Designing a nanobody against chorismate mutase

The target was chorismate mutase from Alphaproteobacteria: MLEKSMSPKAPKCETMADVRREVDRLDRELVVLLAERQAMMDEAARIKQSRDLVRDEERVEQVVANVLAEAKKTGLSAAIAEPVWRLLIEKSIEHEFGTFDEIRKPR

The starting binder was this nanobody, numbered sequentially like the target: EVQLVESGGGLVQAGGSLGLSCSASGLTFSDYDMGWYRQAPGKQREFVARIYVNGLIIYADTVKGRFTISRDNAKNTVYLQMNSLKPEDTAVYYCSSRNAYFKWYWGQGTLVTVSS

The predicted pose of the binder on its target:
Amino acid sequence: MLEKSMSPKAPKCETMADVRREVDRLDRELVVLLAERQAMMDEAARIKQSRDLVRDEERVEQVVANVLAEAKKTGLSAAIAEPVWRLLIEKSIEHEFGTFDEIRKPR
Amino acid sequence: EVQLVESGGGLVQAGGSLGLSCSASGLTFSDYDMGWYRQAPGKQREFVARIYVNGLIIYADTVKGRFTISRDNAKNTVYLQMNSLKPEDTAVYYCSSRNAYFKWYWGQGTLVTVSS
């Protein structure tokens, strides 16, 4: 049990306005983390020595397995987590290819 | 139309300092990741530094501690302060930008020559 500040638990949502406000807050936090994750695709593109290293199917399946394990631990539905992360990974691979190619273009 | 114009290049002695700037037009500057790359004769273009919209900054290992990237969103300008310059830093330096849909734009480059 980590240190607890003396803040009381806020009441649960009573209106749809409350729900939407909390979802919007959470989405802002999620987008921050996704932007940080995306920056690591730029680093991967810089570091990898050849284009054929960008797509690694064994790594894709490992990432999905890791996410599903984390989802189980945190209570996130696998029905949400798996398709979301498979799409995120695919778009991240497309981003990484784009950065890989662009930074190596002749001028 | 997006344009990036670098300035500040020139001849400098080893151990000296030089500041580069890149003025951007035709874009909402605060929405763009900005960066610097360089290319020496006969070499591949290499990454120098990047500053993201969210404030994250990444440097190449070869310039860490000597170079500083910064941006001024009010002036639509990204900067590269280069200190403790070495002959190996001699290159054409290119400004880059990338929009929210990850379309890249590049400047024409500015030459930096570091003499011993």

Every structure and binding outcome described here came from computation, and none was measured.

The first design carried W104->F, in the binder's CDR3 loop, where the tryptophan lay against target residues T99, E102 and I103. The predicted verdict was an impaired binder, so the starting sequence remained the incumbent, the best design so far and the basis for the next. The variant could not be placed reliably on the target. Its smaller ring probably covered less of this helical surface.

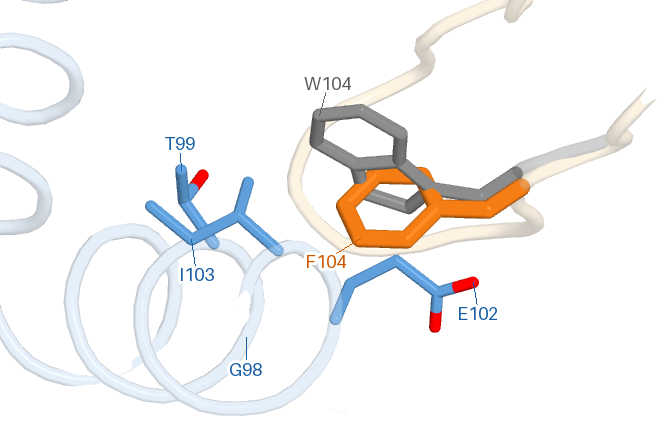
W104->F laid onto the earlier pose, with the old side chain in gray, the new one in orange and target residues G98, T99, E102 and I103 in blue. Dashes in these pictures mark polar contacts in a single prediction; a bond that most other predictions lack is treated as absent in the text.

The next design combined Y52->N + F102->A. In CDR2, Y52 had touched target A39 and D42 and hydrogen-bonded to the latter, while F102 in CDR3 had rested on target Q38 and H95. The pair was predicted to hurt binding and was dropped. No dependable pose emerged. Removing two aromatic rings plausibly cost contact surface, but their effects could not be separated.

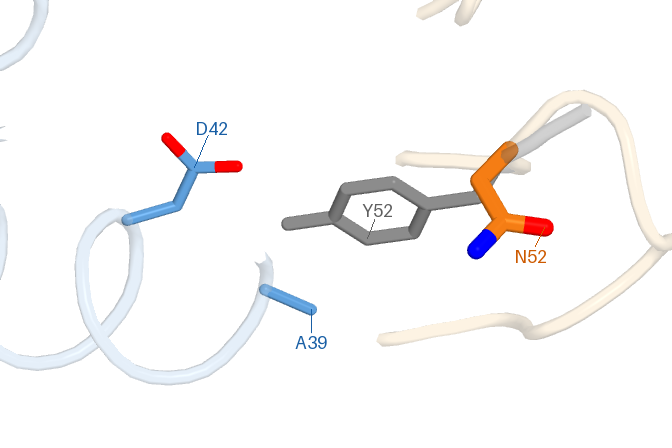
Y52->N laid onto the earlier pose, with target A39 and D42.

Y52->S changed only the tyrosine that met target A39 and D42. In the computational screen, it was predicted to weaken binding, and the incumbent stayed. The pose was again uncertain, but serine, although it keeps a hydroxyl, was probably too short to replace either the hydrogen bond or the ring's packing.

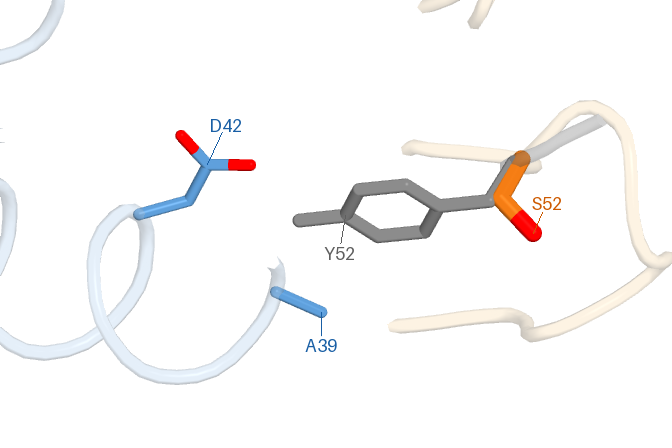
Y52->S superimposed on the earlier pose, beside target A39 and D42.

R98->H replaced a CDR3 arginine that formed a salt bridge with target D42 and a hydrogen bond with target T99. Once it was introduced, the modelled interaction weakened, so arginine was retained. The variant's position was unresolved. Histidine is shorter and mostly uncharged, which likely made it a poor partner for the aspartate.

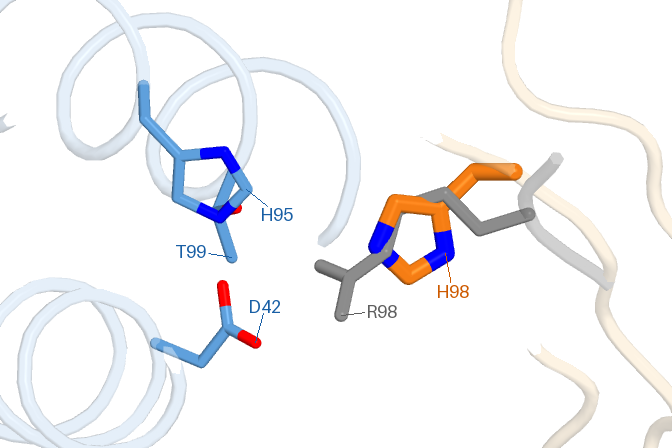
R98->H with target D42, H95 and T99.

I58->H altered a CDR2 residue that only grazed target E43. The computed verdict was a roughly equivalent binder, and the mutation was not adopted. With no trustworthy pose, the result suggested only that isoleucine was not essential at this edge of the interface.

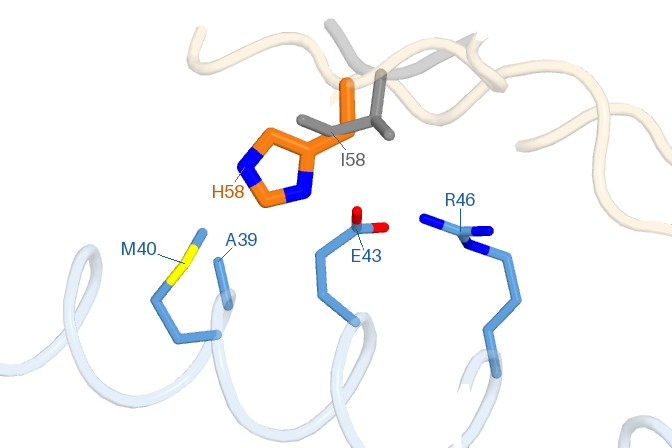
I58->H with target A39, M40, E43 and R46.

Y59->M + A100->S changed residues in CDR2 and CDR3, neither of which touched the target consistently. The pair was predicted to help binding, and this design became the incumbent. Neither new residue made a lasting contact, although binder I58 now settled against target E43. The contacts did not clearly explain the gain, and neither mutation could be credited alone.

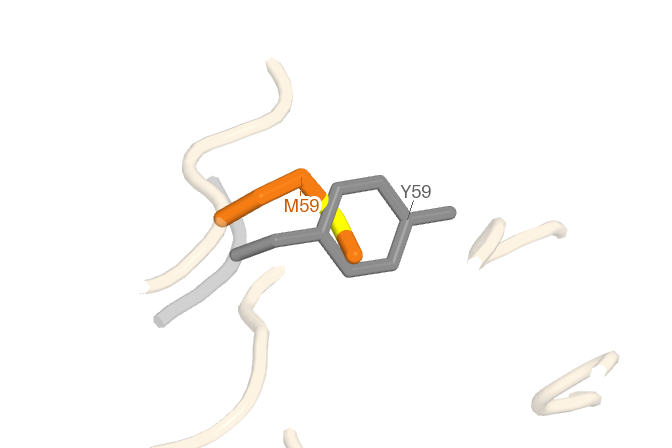
Y59->M, with no target residue near enough to be drawn.

N54->F replaced a CDR2 asparagine that brushed target A35 and E36. The screen predicted much stronger binding, and the mutation joined M59 and S100 in a new incumbent. The phenylalanine packed against both target residues. Its ring probably covered the alanine's methyl group and the nonpolar stem of the glutamate, a reminder that even charged residues offer hydrophobic surface.

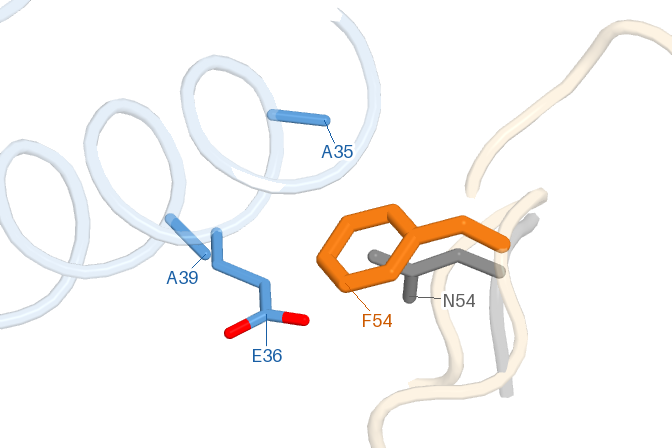
N54->F with target A35, E36 and A39.

F54->Y + F102->L changed two binder rings, the first lying on target A35 and E36 and the second on target H95. With both mutations in place, the modelled interaction weakened sharply, and neither was kept. L102 still met target H95, but Y54 had no consistent contact. This hinted that the added hydroxyl was unwelcome in a nonpolar contact, though the leucine could also have contributed.

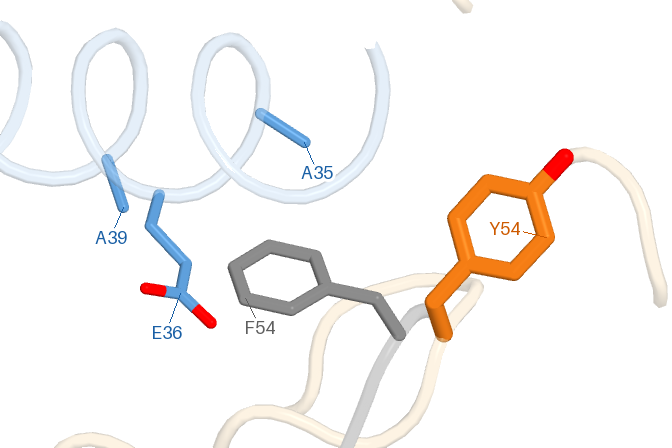
F54->Y with target A35, E36 and A39.

W104->R put a charged side chain in place of the binder tryptophan spanning target T99, E102 and I103. The predicted verdict was a severely impaired binder, and the incumbent stood. No reliable pose was found. Arginine might in principle pair with the glutamate, but it presumably could not replace a broad, rigid ring against the helix.

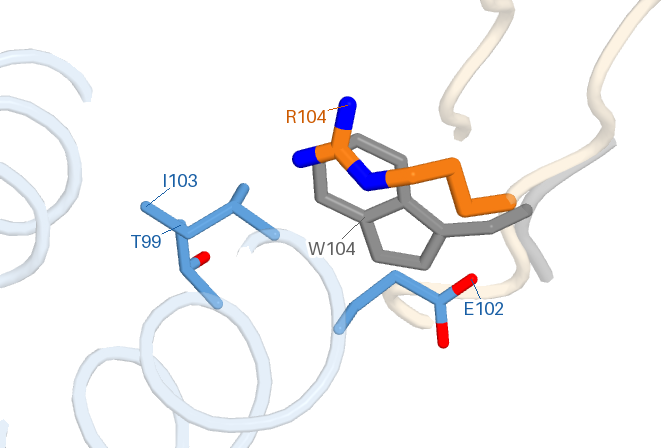
W104->R laid onto the earlier pose, with target T99, E102 and I103.

R98->K exchanged one positive residue for another where the binder engaged target D42 and T99. The change was about neutral for predicted binding, and R98 stayed. Lysine preserved the salt bridge to D42 but lost the hydrogen bond to T99. Together with the histidine result, this suggested that a charge able to reach D42 mattered more than that hydrogen bond.

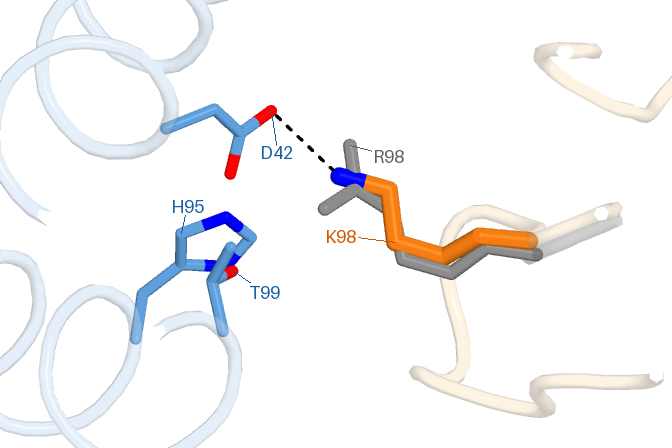
R98->K with target D42, H95 and T99.

R50->K + F54->N altered two CDR2 residues. R50 had lightly touched target D42 and E43, and F54 had covered target A35 and E36. In the screen, the pair was predicted to weaken binding greatly, and it was discarded. K50 gained a salt bridge to D42, but N54 only skimmed A35 and E36, and binder Y94 lost its contact with target R107. Undoing the earlier gain at position 54 was the likeliest cause, although the lysine was not tested alone.

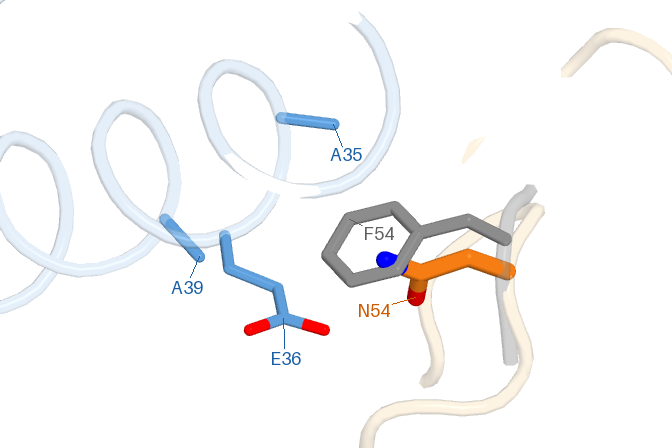
F54->N with target A35, E36 and A39.

Y52->W enlarged the binder ring that sat on target A39 and hydrogen-bonded to target D42. Once tryptophan was introduced, the computed interaction became far weaker, so tyrosine was kept. W52 lay against both target residues but lacked the hydrogen bond. Since serine had also fared poorly, the site seemed to favor tyrosine's particular combination of a ring and a hydroxyl at its tip.

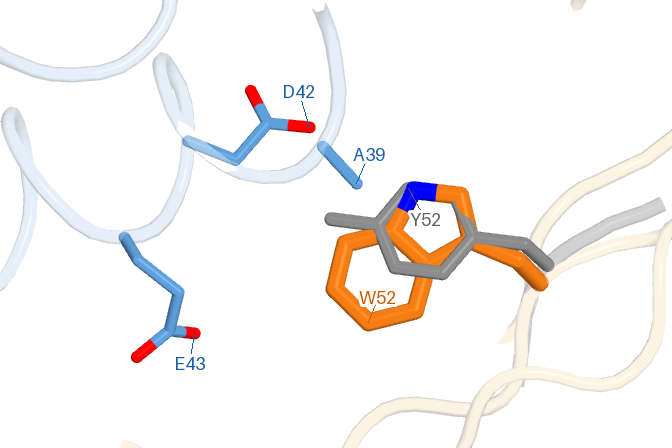
Y52->W with target A39, D42 and E43.

I58->E introduced a negative charge where the binder's isoleucine made glancing contact with target M40 and E43. The predicted verdict was a greatly impaired binder, and isoleucine stayed. The variant had no well-defined pose. Repulsion from E43 was a reasonable explanation, and it fitted the earlier tolerance of a mostly neutral histidine.

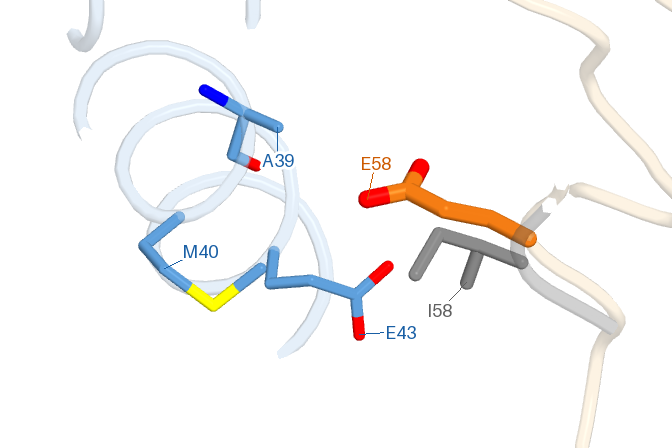
I58->E with target A39, M40 and E43.

W104->F was then tried on the current incumbent, whose tryptophan still lay across target T99, E102 and I103. The change was again predicted to hurt binding and was not kept. This time a pose was available, and phenylalanine retained only the contact with E102. That supported the inference that a single ring was too small for this surface.

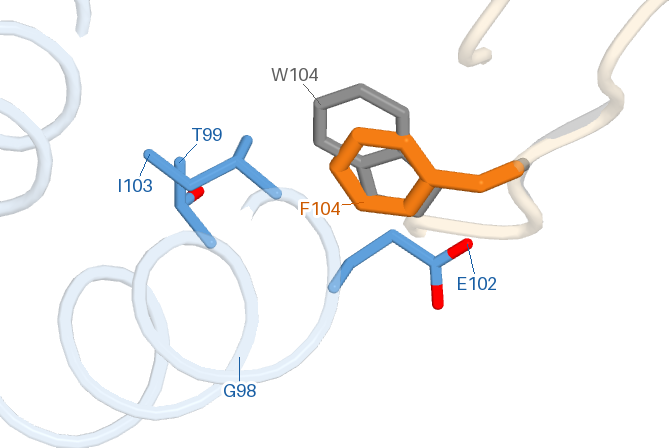
W104->F with target G98, T99, E102 and I103.

R98->Y placed an aromatic ring where the binder's arginine paired with target D42 and hydrogen-bonded to target T99. In the screen, it was predicted to weaken binding greatly, and the incumbent stayed. The variant's pose was uncertain, but an uncharged tyrosine cannot form a salt bridge. Losing that pairing was the likely cause, consistent with the results for both histidine and lysine.

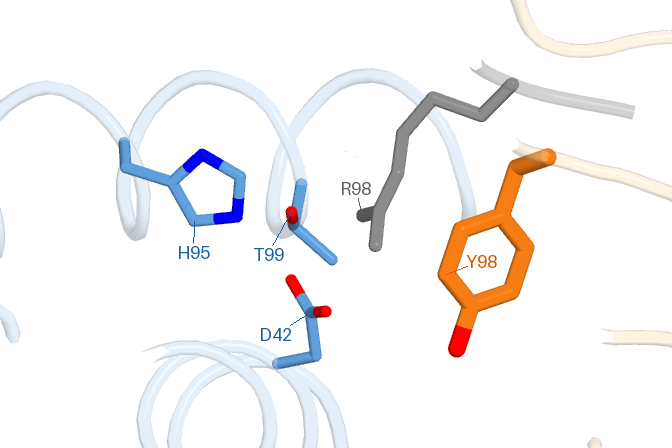
R98->Y with target D42, H95 and T99.

F102->N put a small amide in place of the CDR3 ring resting on target H95. Once it was introduced, the modelled interaction strengthened, and this design became the incumbent. Binder N102 still lay against H95 and added hydrogen bonds to that residue's backbone and to target T99. Elsewhere, binder R50 gained a salt bridge with target E43, while binder W104 lost its contact with T99. The amide probably helped by satisfying polar groups that a phenyl ring could only cover.

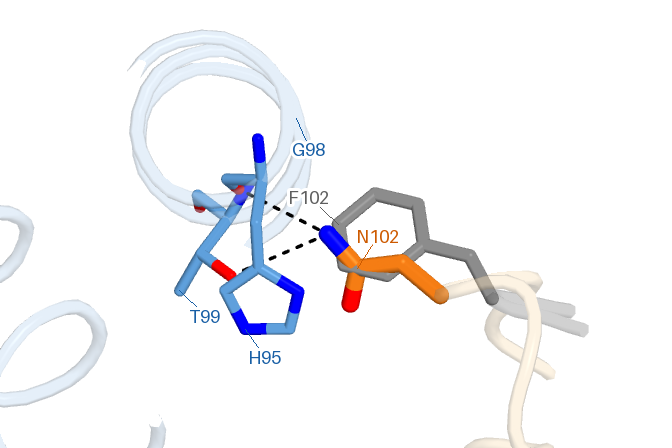
F102->N with target H95, G98 and T99.

The best design overall carried N54->F + Y59->M + A100->S + F102->N. It was predicted to bind far better than the starting nanobody, and its interface was modelled with confidence.

Its sequence was: EVQLVESGGGLVQAGGSLGLSCSASGLTFSDYDMGWYRQAPGKQREFVARIYVFGLIIMADTVKGRFTISRDNAKNTVYLQMNSLKPEDTAVYYCSSRNSYNKWYWGQGTLVTVSS

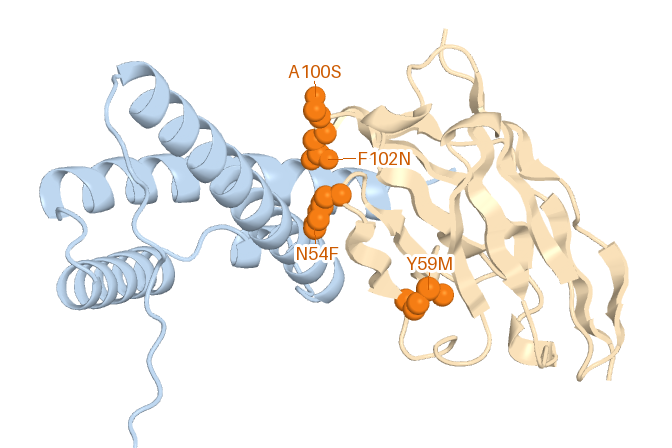
The whole final complex, with the target in pale blue, the binder in pale orange and the side chains that differ from the start as orange spheres.

Against the target helix running from A35 to R46, the predictions favored aromatic packing alongside positive charge. In the binder, that meant phenylalanine at 54 to cover target A35 and E36, tyrosine at 52 to rest on target A39 and hydrogen-bond to target D42, and arginine or lysine at 98 to pair with the same aspartate. Binder R50 added a salt bridge to target E43. Against the other helix, they favored asparagine at binder position 102, hydrogen-bonding to target H95 and T99, and a broad tryptophan at 104 across target E102 and I103. Binder M59 and S100 were favored as a pair, for unclear reasons. Framework residues Y37, R45, F47, Y94, W106 and G107 also touched the target, but were never varied.

The predictions disfavored a negative charge at binder position 58, near target E43, an uncharged residue at 98, and a smaller ring or an arginine at 104. They also disfavored giving up either the ring or the hydroxyl at 52. At 54, side chains more polar than phenylalanine looked best avoided, although tyrosine was tried there only alongside another mutation.